# Designing a Minibinder for a Fungal Lipase Esterase

One glutamate stands out at this binding site: it is the only acidic side chain in a surface built mostly from leucines, valines and aromatics. The target is the lipase esterase from Glomerellales, and the binder is an 84-residue minibinder. Structures and binding effects alike are computed here, not measured in a laboratory.

Target sequence: MRAEGVSGLLGQVLAFPVTCHPALMPSDKYELASYRQCHDAAIVDARKMEFFWDAYLPGPPGDVEPRAWHSPLLADEGGLKGLPPVLMQVAGADPLRDEAIAFAERLQEEGVSTELHTYQGMPHCFYMFEGHQSTAEYYSRVIGFVKKITGDAATRASDRWL

Starting binder sequence: NIGINLFASNRLVVKKPNGTIIITVIPGPPDAMFDFSFKLPIERVTSKEGKEKMIEKLRKILDKVPDPARPFVKLLLRIAEELD

Folding the sequences together gives this model.
């Protein structure tokens, strides 16, 4: 089941998301420095991102349409309207940091309920570091978001568990 | 077309098909070699008995998965433990 536009979708958590091919970054609109600043980061670096993009796209990114399919940051104006609530969780020492923040700003600009949390100094997928304070905060925010978008479904008598 | 395809995102998707709330964790690039998802029918964690059975299942799964998959199982375990 895909997350895009499927009936009954209540919300999404986007953790350290890929939102734009680096060759298509709209640098005139957004400050997009994190690929350069974190190009040799420990878990995900610019070389790994180049590998995944080359494997993912059938050709040059500028030739693969619609661009929003692989680079949602580049959705047409108004193209994000009507999306359900989003929790955006961003690692501060991640090449993907700035494209995630830019996408969160686009979501907010188009009226999508969007919570944005950035974890200063933390690398991509930092929740693998068990016991770290930021990992505890990450999980707490996911749980709080799930409770919010499902209302009190976990406590309602009409829920049919098992 | 309202939905944007977020194929390349690490995400947790919360759905309510047919009145059942399902939480799905979908790993994305750069972890593409772990093209799998974990599902938690949230309805199964609102009763004391359902919660205990789901936690037991998730703990057994957590003991068996490769290290890269452990964070996703831990997320579902925390959700199961924290929902009332």
């Amino acid at each position: 089941m895909r997350a895009e536009g499927v009936s009954g979708l209540l919300g999404q958590v986007l953790a350290f998301p890929v939102t734009c091919h680096p060759a298509l970054m709209p640098s005139d609109k957004y400050e997009l420095a994190s690929y350069r600043q974190c190009h040799d980061a420990a878990i995900v670096d610019a070389r790994k991102m180049e590998f995944f993009w080359d494997a993912y796209l059938p050709g040059p990114p500028g030739d693969v349409e619609p661009r929003a399919w692989h680079s949602p940051l580049l959705a047409d104006e108004g193209g994000l309207k009507g999306l359900p609530p989003v929790l955006m969780q961003v690692a501060g020492a991640d090449p993907l940091r700035d494209e995630a923040i830019a996408f969160a700003e686009r979501l907010q600009e188009e009226g999508v309920s969007t919570e944005l949390h950035t974890y200063q100094g933390m690398p991509h997928c930092f929740y693998m570091f068990e016991g770290h304070q930021s990992t505890a905060e990450y999980y707490s925010r996911v749980i709080g978001f799930v409770k919010k978008i499902t209302g009190d479904a976990a406590t309602r008598a009409s829920d049919r568990w098992l | 077309n309202i939905g944007i395809n977020l194929f390349a995102s690490n995400r947790l998707v919360v759905k309510k098909p047919n009145g059942t709330i399902i939480i799905t964790v979908i790993p994305g690039p750069p972890d593409a070699m772990f093209d799998f998802s974990f599902k938690l029918p949230i309805e199964r964690v609102t009763s004391k008995e359902g919660k205990e059975k789901m936690i037991e299942k998730l703990r057994k799964i957590l003991d068996k998965v490769p290290d890269p998959a452990r964070p996703f199982v831990k997320l579902l375990l925390r959700i199961a433990e924290e929902l009332d």

That glutamate is target E130, and in the starting model binder K74 forms a salt bridge with it. The rest of the interface is largely greasy. The binder's first strand runs along the target's edge strand, L10 to A15, sharing backbone hydrogen bonds. Its second helix lies over target Y139, V142 and I143, while a loop carries F7 to target Y56. Each candidate below changes two or three binder residues in the best design so far, called the baseline.

## 1. I21→L and I42→D

I21 sits on the binder's second strand and I42 in a loop. The candidate with both changes is a poorer predicted binder, so the starting design remains the baseline.

In the baseline, I21 rests against target T150 and I42 only grazes V146. The model gives no trustworthy placement for the candidate, so its new contacts can't be read. One plausible factor is that aspartate puts a negative charge beside greasy V146.

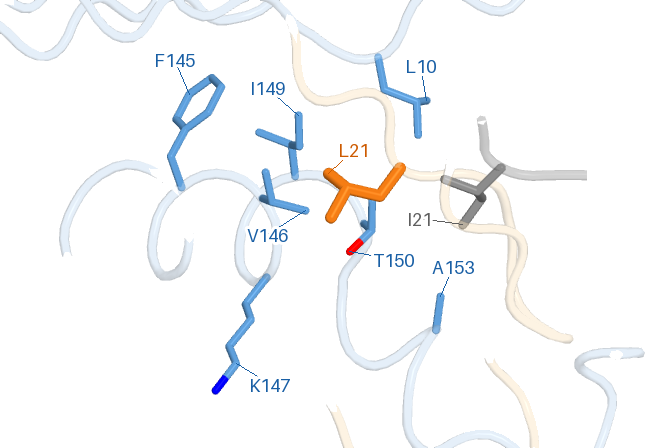
Binder I21→L laid onto the earlier pose, with the old side chain gray, the new one orange and target residues such as L10, V146 and T150 blue. Dashes in these pictures mark polar contacts in a single prediction; the text counts only contacts that most of the models share.

## 2. A8→I and D63→E

A8 is in the loop just before the first strand; D63 is on the first helix, without a steady target contact. Together, the changes are predicted to impair binding, and the baseline stays.

A8 touches target V18 in the baseline. The candidate's pose is too uncertain to show what replaces that contact. Isoleucine is much bulkier than alanine, which may be hard to fit here, but D63→E changed too and the two can't be separated.

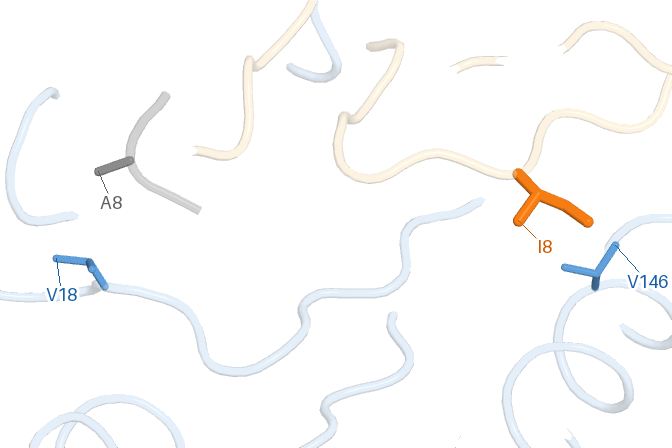
Binder A8→I laid onto the earlier pose, near target V18 and V146.

## 3. I26→M and L83→K

I26 lies on the second strand and L83 in the tail after the second helix. This pair is strongly disfavored by the calculation, and the baseline is kept.

L83 packs against target K147, while I26 has only a glancing contact with M1. No dependable pose exists for the candidate. Lysine at 83 would bring a second positive charge close to K147, so repulsion is a reasonable suspicion.

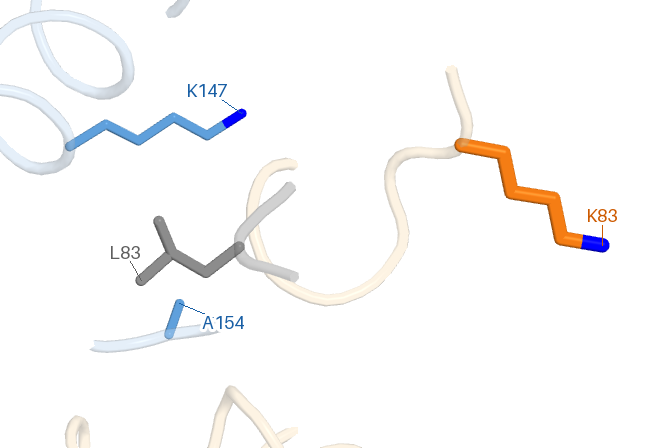
Binder L83→K laid onto the earlier pose, near target K147 and A154.

## 4. I4→N, N10→A and I79→L

These changes fall in the leading loop, the first strand and the second helix. Predicted affinity increases plainly, and the candidate becomes the new baseline.

I4 gives up its packing on target P72, and N4 makes no steady contact. A10 keeps the backbone pairing with A15 and now rests on Y127. L79 turns I79's marginal touch into packing on I143 and V146. The pose also shifts, adding contacts from L12 to V146 and from I42 to T150. Nonpolar side chains at 10 and 79 suit these greasy neighbors, though the gain belongs to the trio and can't be assigned to one change.

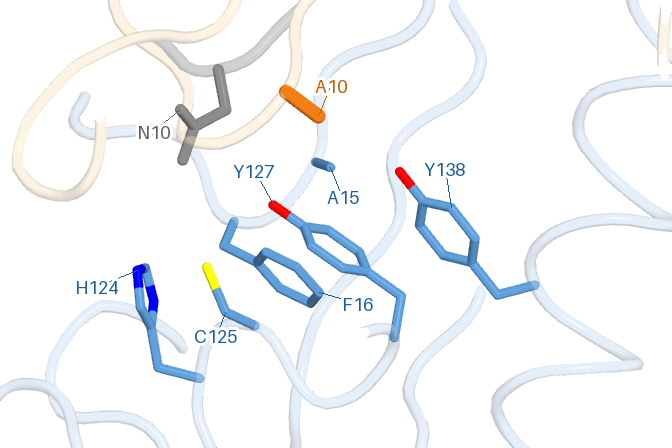
Binder N10→A, with target residues including A15, H124 and Y127.

## 5. A10→R, K74→Y and L79→V

Two of the positions just changed are altered again, along with K74 on the second helix. The result is a much poorer predicted binder, and the baseline holds.

Before the changes, A10 packs on target Y127, K74 pairs with E130, and L79 packs on I143 and V146. The candidate has no reliable pose. Tyrosine can't carry lysine's positive charge, so the salt bridge to E130 is necessarily gone; that may be part of the cost, alongside the other two changes.

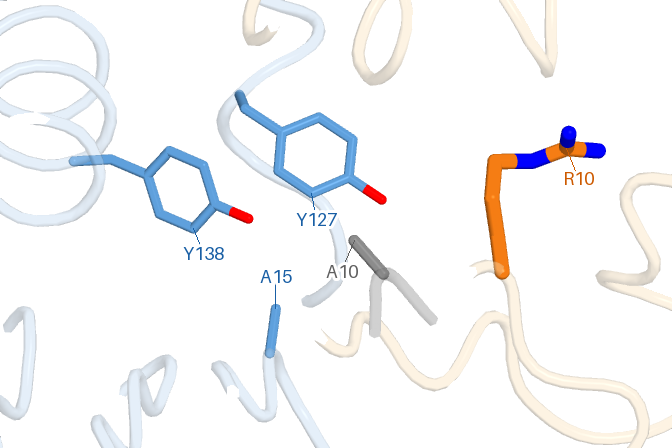
Binder A10→R laid onto the earlier pose, with target A15, Y127 and Y138.

## 6. F7→W and P30→A

Both residues sit in binder loops. The calculation disfavors the pair, and nothing is carried forward.

F7 packs on target Y56 and shares a backbone hydrogen bond with V18. W7 loses both, keeping only light contact with P17, V18 and F52. P30 packs on M49, whereas A30 merely brushes F52. Alanine's smaller surface probably accounts for some of the lost packing, but the predicted penalty is shared between the changes.

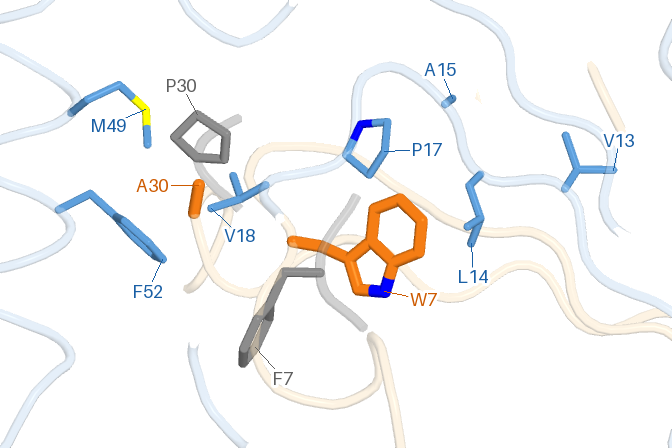
Binder F7→W and P30→A, with target residues including V18, M49 and F52.

## 7. S9→I, L12→M and I21→W

S9 and L12 belong to the first strand, I21 to the second. With all three changed, predicted affinity decreases sharply. The baseline is unchanged.

S9 loses its backbone pairing with target A15, and I9 has only faint contacts with L14 and V18. M12 keeps its hold on V13 but drops V146; W21 keeps T150 but drops L10. The pose moves, and K74 no longer packs on E130. Bulky isoleucine in place of small serine may disturb the strand edge, though three changes are mixed here.

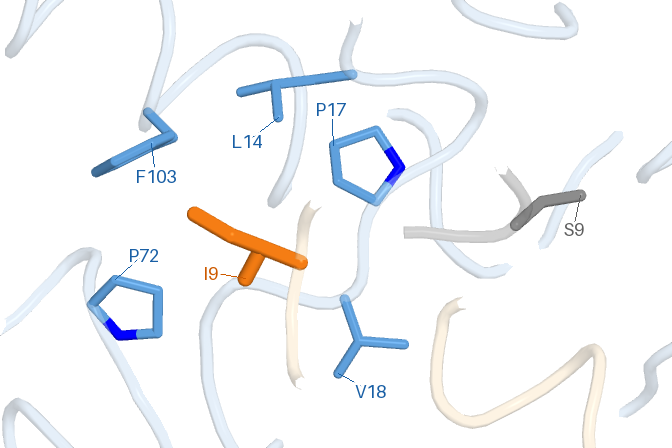
Binder S9→I, with the old binder laid onto the new pose and target L14, V18 and P72 among the residues shown.

## 8. F7→W and R11→Q

Tryptophan returns at loop position 7, now with a change at R11 on the first strand. This candidate is a far poorer predicted binder, so the baseline remains.

W7 packs on target F52 instead of Y56, again without the backbone bond to V18. Q11 retains the hydrogen bond to Q12 but not the packing on L14, perhaps because glutamine is shorter than arginine. The pose shifts too, and A10 separates from Y127.

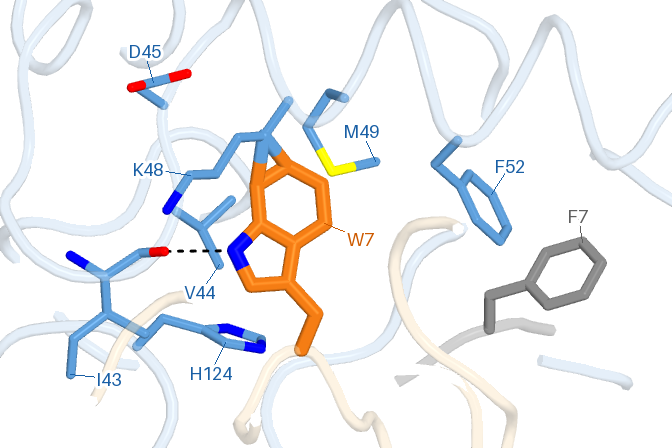
Binder F7→W, with the old binder laid onto the new pose and target V44, M49 and F52 among the residues shown.

## 9. R11→K and L75→V

R11 is on the first strand and L75 on the second helix. The pair is predicted to impair binding severely, and the baseline stands.

K11 reproduces R11's contacts, both the hydrogen bond to target Q12 and the packing on L14. V75 still touches Y139 but no longer reaches V142, which fits valine's smaller size. Contacts from L12 to V146 and from I42 to T150 also vanish. These losses only partly explain so large a drop.

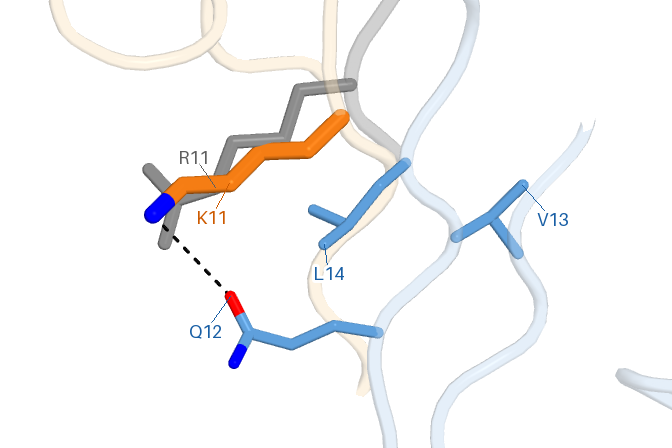
Binder R11→K, with target Q12, V13 and L14.

## 10. L6→F, L12→K and L83→A

Three leucines change, in the leading loop, the first strand and the tail. Predicted affinity falls heavily, and the baseline is retained.

L6 packs on target L14 and P72, L12 on V13 and V146, and L83 on V146. The candidate's pose can't be trusted, so the replacement contacts are unknown. Burying lysine's charge between two valines is likely unfavorable, but the other changes may matter as well.

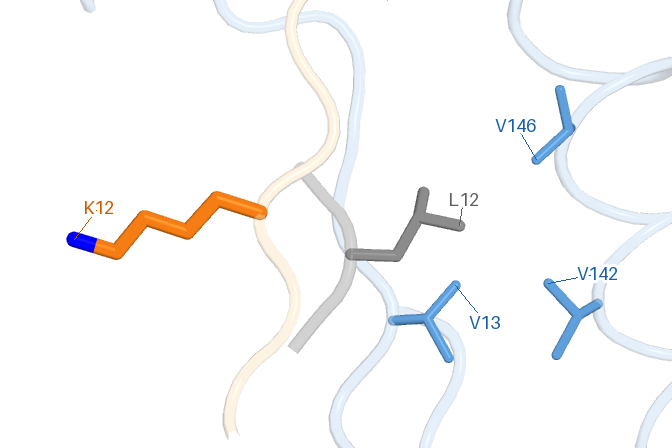
Binder L12→K laid onto the earlier pose, near target V13, V142 and V146.

## 11. D31→E, L75→F and E82→D

D31 is in a loop, while L75 and E82 lie on the second helix. The calculation strongly disfavors this combination, leaving the baseline in place.

D31 hydrogen-bonds to target H124, L75 packs on Y139 and V142, and E82 packs on I143. No firm placement emerges for the candidate. All three changes preserve the general character of the side chain but alter its size, so a poor fit is possible; which position matters most is unresolved.

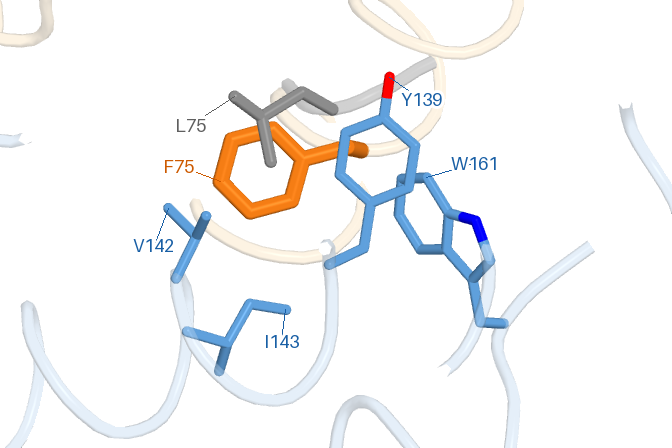
Binder L75→F, with target Y139, V142, I143 and W161.

## 12. L6→F and K15→R

L6 is in the leading loop and K15 on the first strand. This candidate is a poorer predicted binder, and the baseline persists.

F6 leaves target L14 and P72 for I43. R15 exchanges packing on L9 for a salt bridge with E4, a sensible pairing of opposite charges. The pose shifts, however, costing A10 its contact with Y127 and I21 its contacts with L10 and T150. The new salt bridge evidently doesn't offset the combined changes in the prediction.

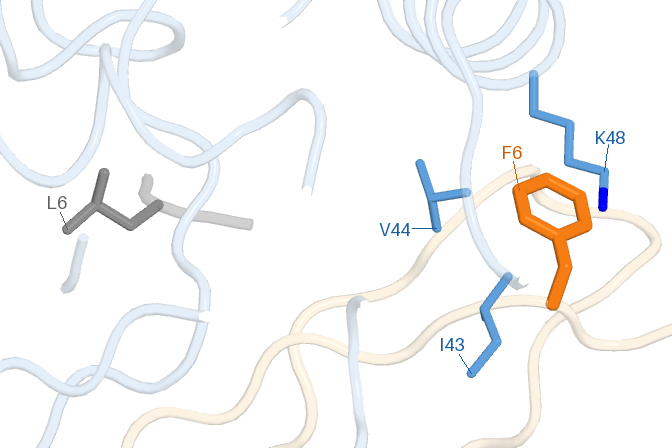
Binder L6→F, with the old binder laid onto the new pose and target I43, V44 and K48.

## 13. P30→L and P71→M

One proline sits in a loop, the other on the second helix. Replacing both gives a much poorer predicted binder, and neither change is kept.

L30 moves from target M49 to F52. M71 still packs on Y127 and adds M128 and E130, but the backbone hydrogen bond from position 71 to Y139 disappears. The pose shifts, and A10, L12 and I42 each lose a contact. Larger side chains may force that movement, although the contacts alone don't prove it.

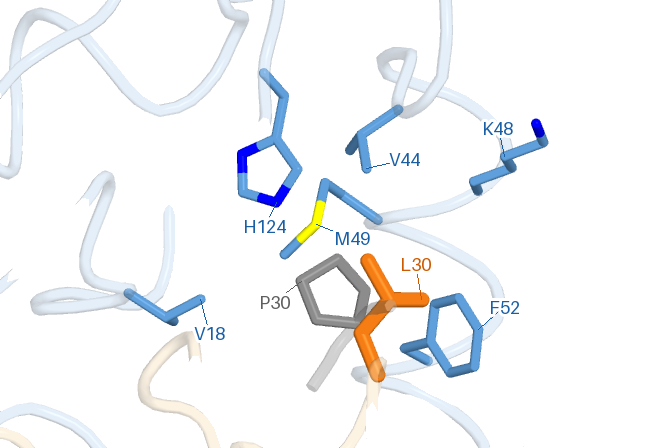
Binder P30→L, with target residues including V44, M49 and F52.

## 14. V14→I and D31→Y

V14 is on the first strand and D31 in a loop. Predicted binding worsens plainly, so the baseline carries on.

I14 keeps V14's backbone bonds and packs on more of the target, including Q12 and V146. Y31 still touches C125 but gives up D31's hydrogen bond to H124. In the shifted pose, P29 makes its own backbone bond to H124, while L12, I21 and I42 lose packing. Greater contact at position 14 doesn't rescue the pair; the contacts leave the cause open.

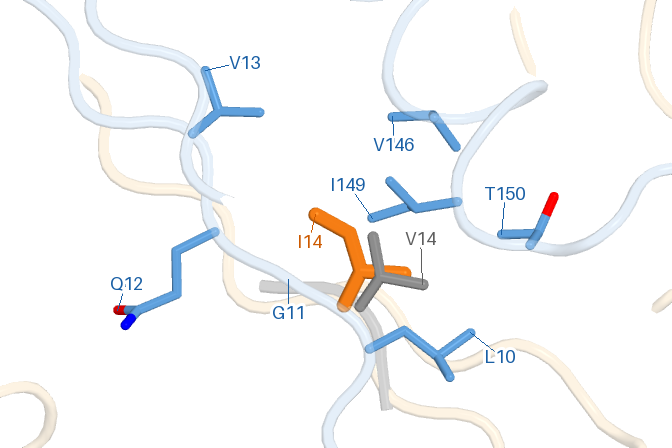
Binder V14→I, with target residues including L10, G11, Q12 and V146.

## 15. A8→L and E82→D

A8, in the loop before the first strand, changes alongside E82 on the second helix. The pair is predicted to impair binding by a large margin, and the baseline survives.

A8 packs on target P17, while E82 packs on I143 and makes a backbone hydrogen bond to K147. The candidate's pose is unreliable. Leucine's bulk is a possible problem where alanine fits, but the change at 82 clouds the inference.

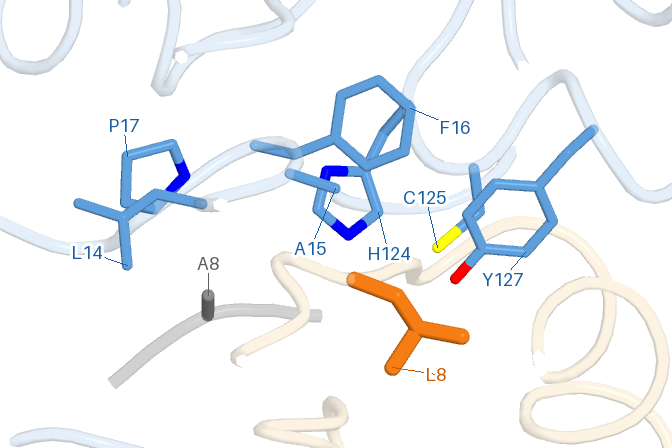
Binder A8→L laid onto the earlier pose, with target residues including L14, F16 and P17.

## 16. F7→R and P17→K

Position 7 is in the loop leading to the first strand, and P17 lies near that strand's far end. This candidate is favored by the calculation by a wide margin and becomes the new baseline.

R7 keeps the backbone bond to target V18 and the packing on Y56. It adds a hydrogen bond to Y56 and another to the backbone of W69. Arginine's long, polar end can make such bonds where phenylalanine's ring can't, a likely contributor. K17, like P17, has no steady target contact. Nearby, I2 packs on L83, G3 makes a backbone bond to Q12, and S9 pairs with F16. These gains accompany some losses around P71 and K74, and the two changes aren't tested separately.

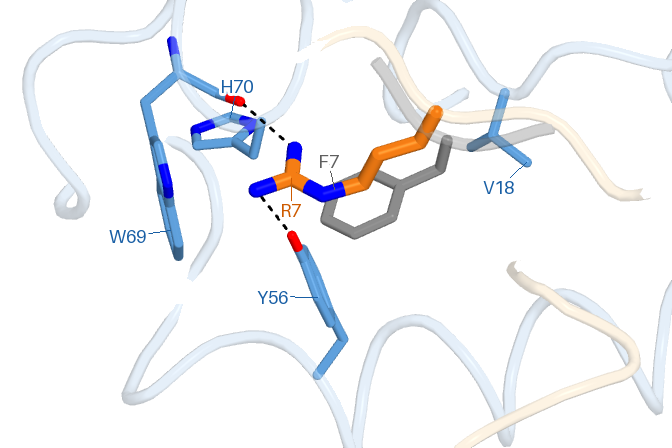
Binder F7→R, with target V18, Y56, W69 and H70.

## 17. R7→V and N18→R

R7 changes again, together with N18 in the loop after the first strand. Predicted affinity decreases strongly, and the baseline stays put.

V7 keeps the backbone bond to target V18 and packs there, but loses every contact with Y56 and W69. Valine is short and has no polar group to replace arginine's bonds. Position 18 has no steady contact before or after. Bonds from G3 to Q12 and from S9 to F16 are lost too, so the local damage is broader than one side chain.

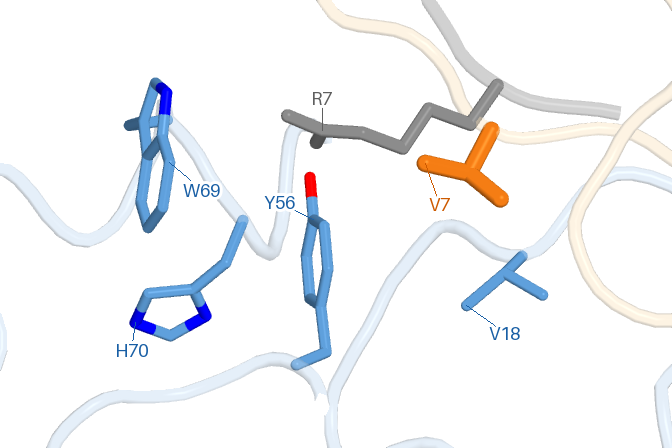
Binder R7→V, with target V18, Y56, W69 and H70.

## 18. S9→Q, N18→R and F72→E

These changes touch the first strand, the loop after it and the second helix. The candidate is a far poorer predicted binder, and the baseline is kept.

S9 pairs with target A15 and F16 through its backbone and hydrogen-bonds to H124. Q9 turns to V18 instead. R18 only skims W161, while E72 gains a hydrogen bond to Y127. The pose shifts: R11 picks up contacts with V13 and A15, but I2, G3 and L6 lose theirs with L83, Q12 and L14. Glutamine's greater length may be awkward at 9, though the three changes act together.

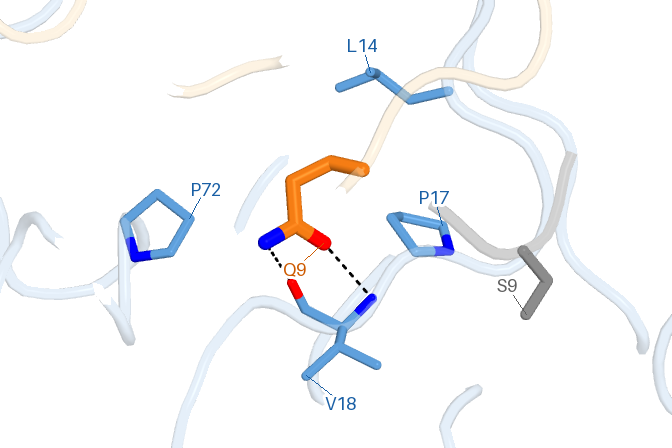
Binder S9→Q, with the old binder laid onto the new pose and target L14, P17, V18 and P72.

## The final design

The best predicted binder is the candidate with F7→R and P17→K, built on I4→N, N10→A and I79→L. Its predicted affinity is far better than that of the starting design, and its modelled interface is confident.

Final binder sequence: NIGNNLRASARLVVKKKNGTIIITVIPGPPDAMFDFSFKLPIERVTSKEGKEKMIEKLRKILDKVPDPARPFVKLLLRLAEELD

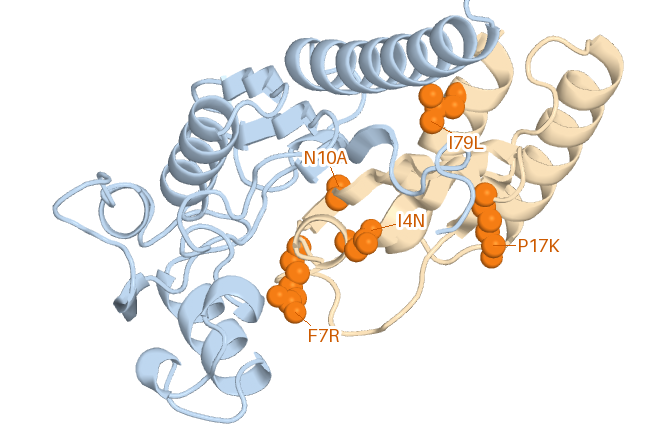
The whole final complex, with the target pale blue, the binder pale orange and the side chains that differ from the start shown as orange spheres.

## What this target wants from a binder

The predictions favor a first strand that pairs closely with target residues G8 to F16. Small residues suit its beginning: A8, S9 and A10 sit in the best design, and the bulkier replacements tried there all belong to poorer candidates. Farther along, L12 and V14 supply greasy contact, and R11 reaches Q12 and L14.

Position 7 favors arginine, which bonds to Y56 and the backbone of W69. Tryptophan and valine both lose Y56 and rank worse, although every test at this position includes a second change.

On the second helix, the model favors leucine at 75 and 79 against Y139, V142, I143 and V146. K74 answers the lone acid E130, and E82 forms a salt bridge with K147. In the tail, L83 packs on V146 and K147; neither lysine nor alanine appears there in a successful candidate. D31 and S9 both hydrogen-bond to H124, and prolines at 30 and 71 are worth keeping.

What to avoid, on this evidence, is bulk at positions 8 to 10, charge facing the valines near position 12, and loss of the positive charge at 74. Extra contact isn't enough by itself, as the isoleucine at 14 shows. Since no change was tested alone, these are leads for single-change tests, not settled rules.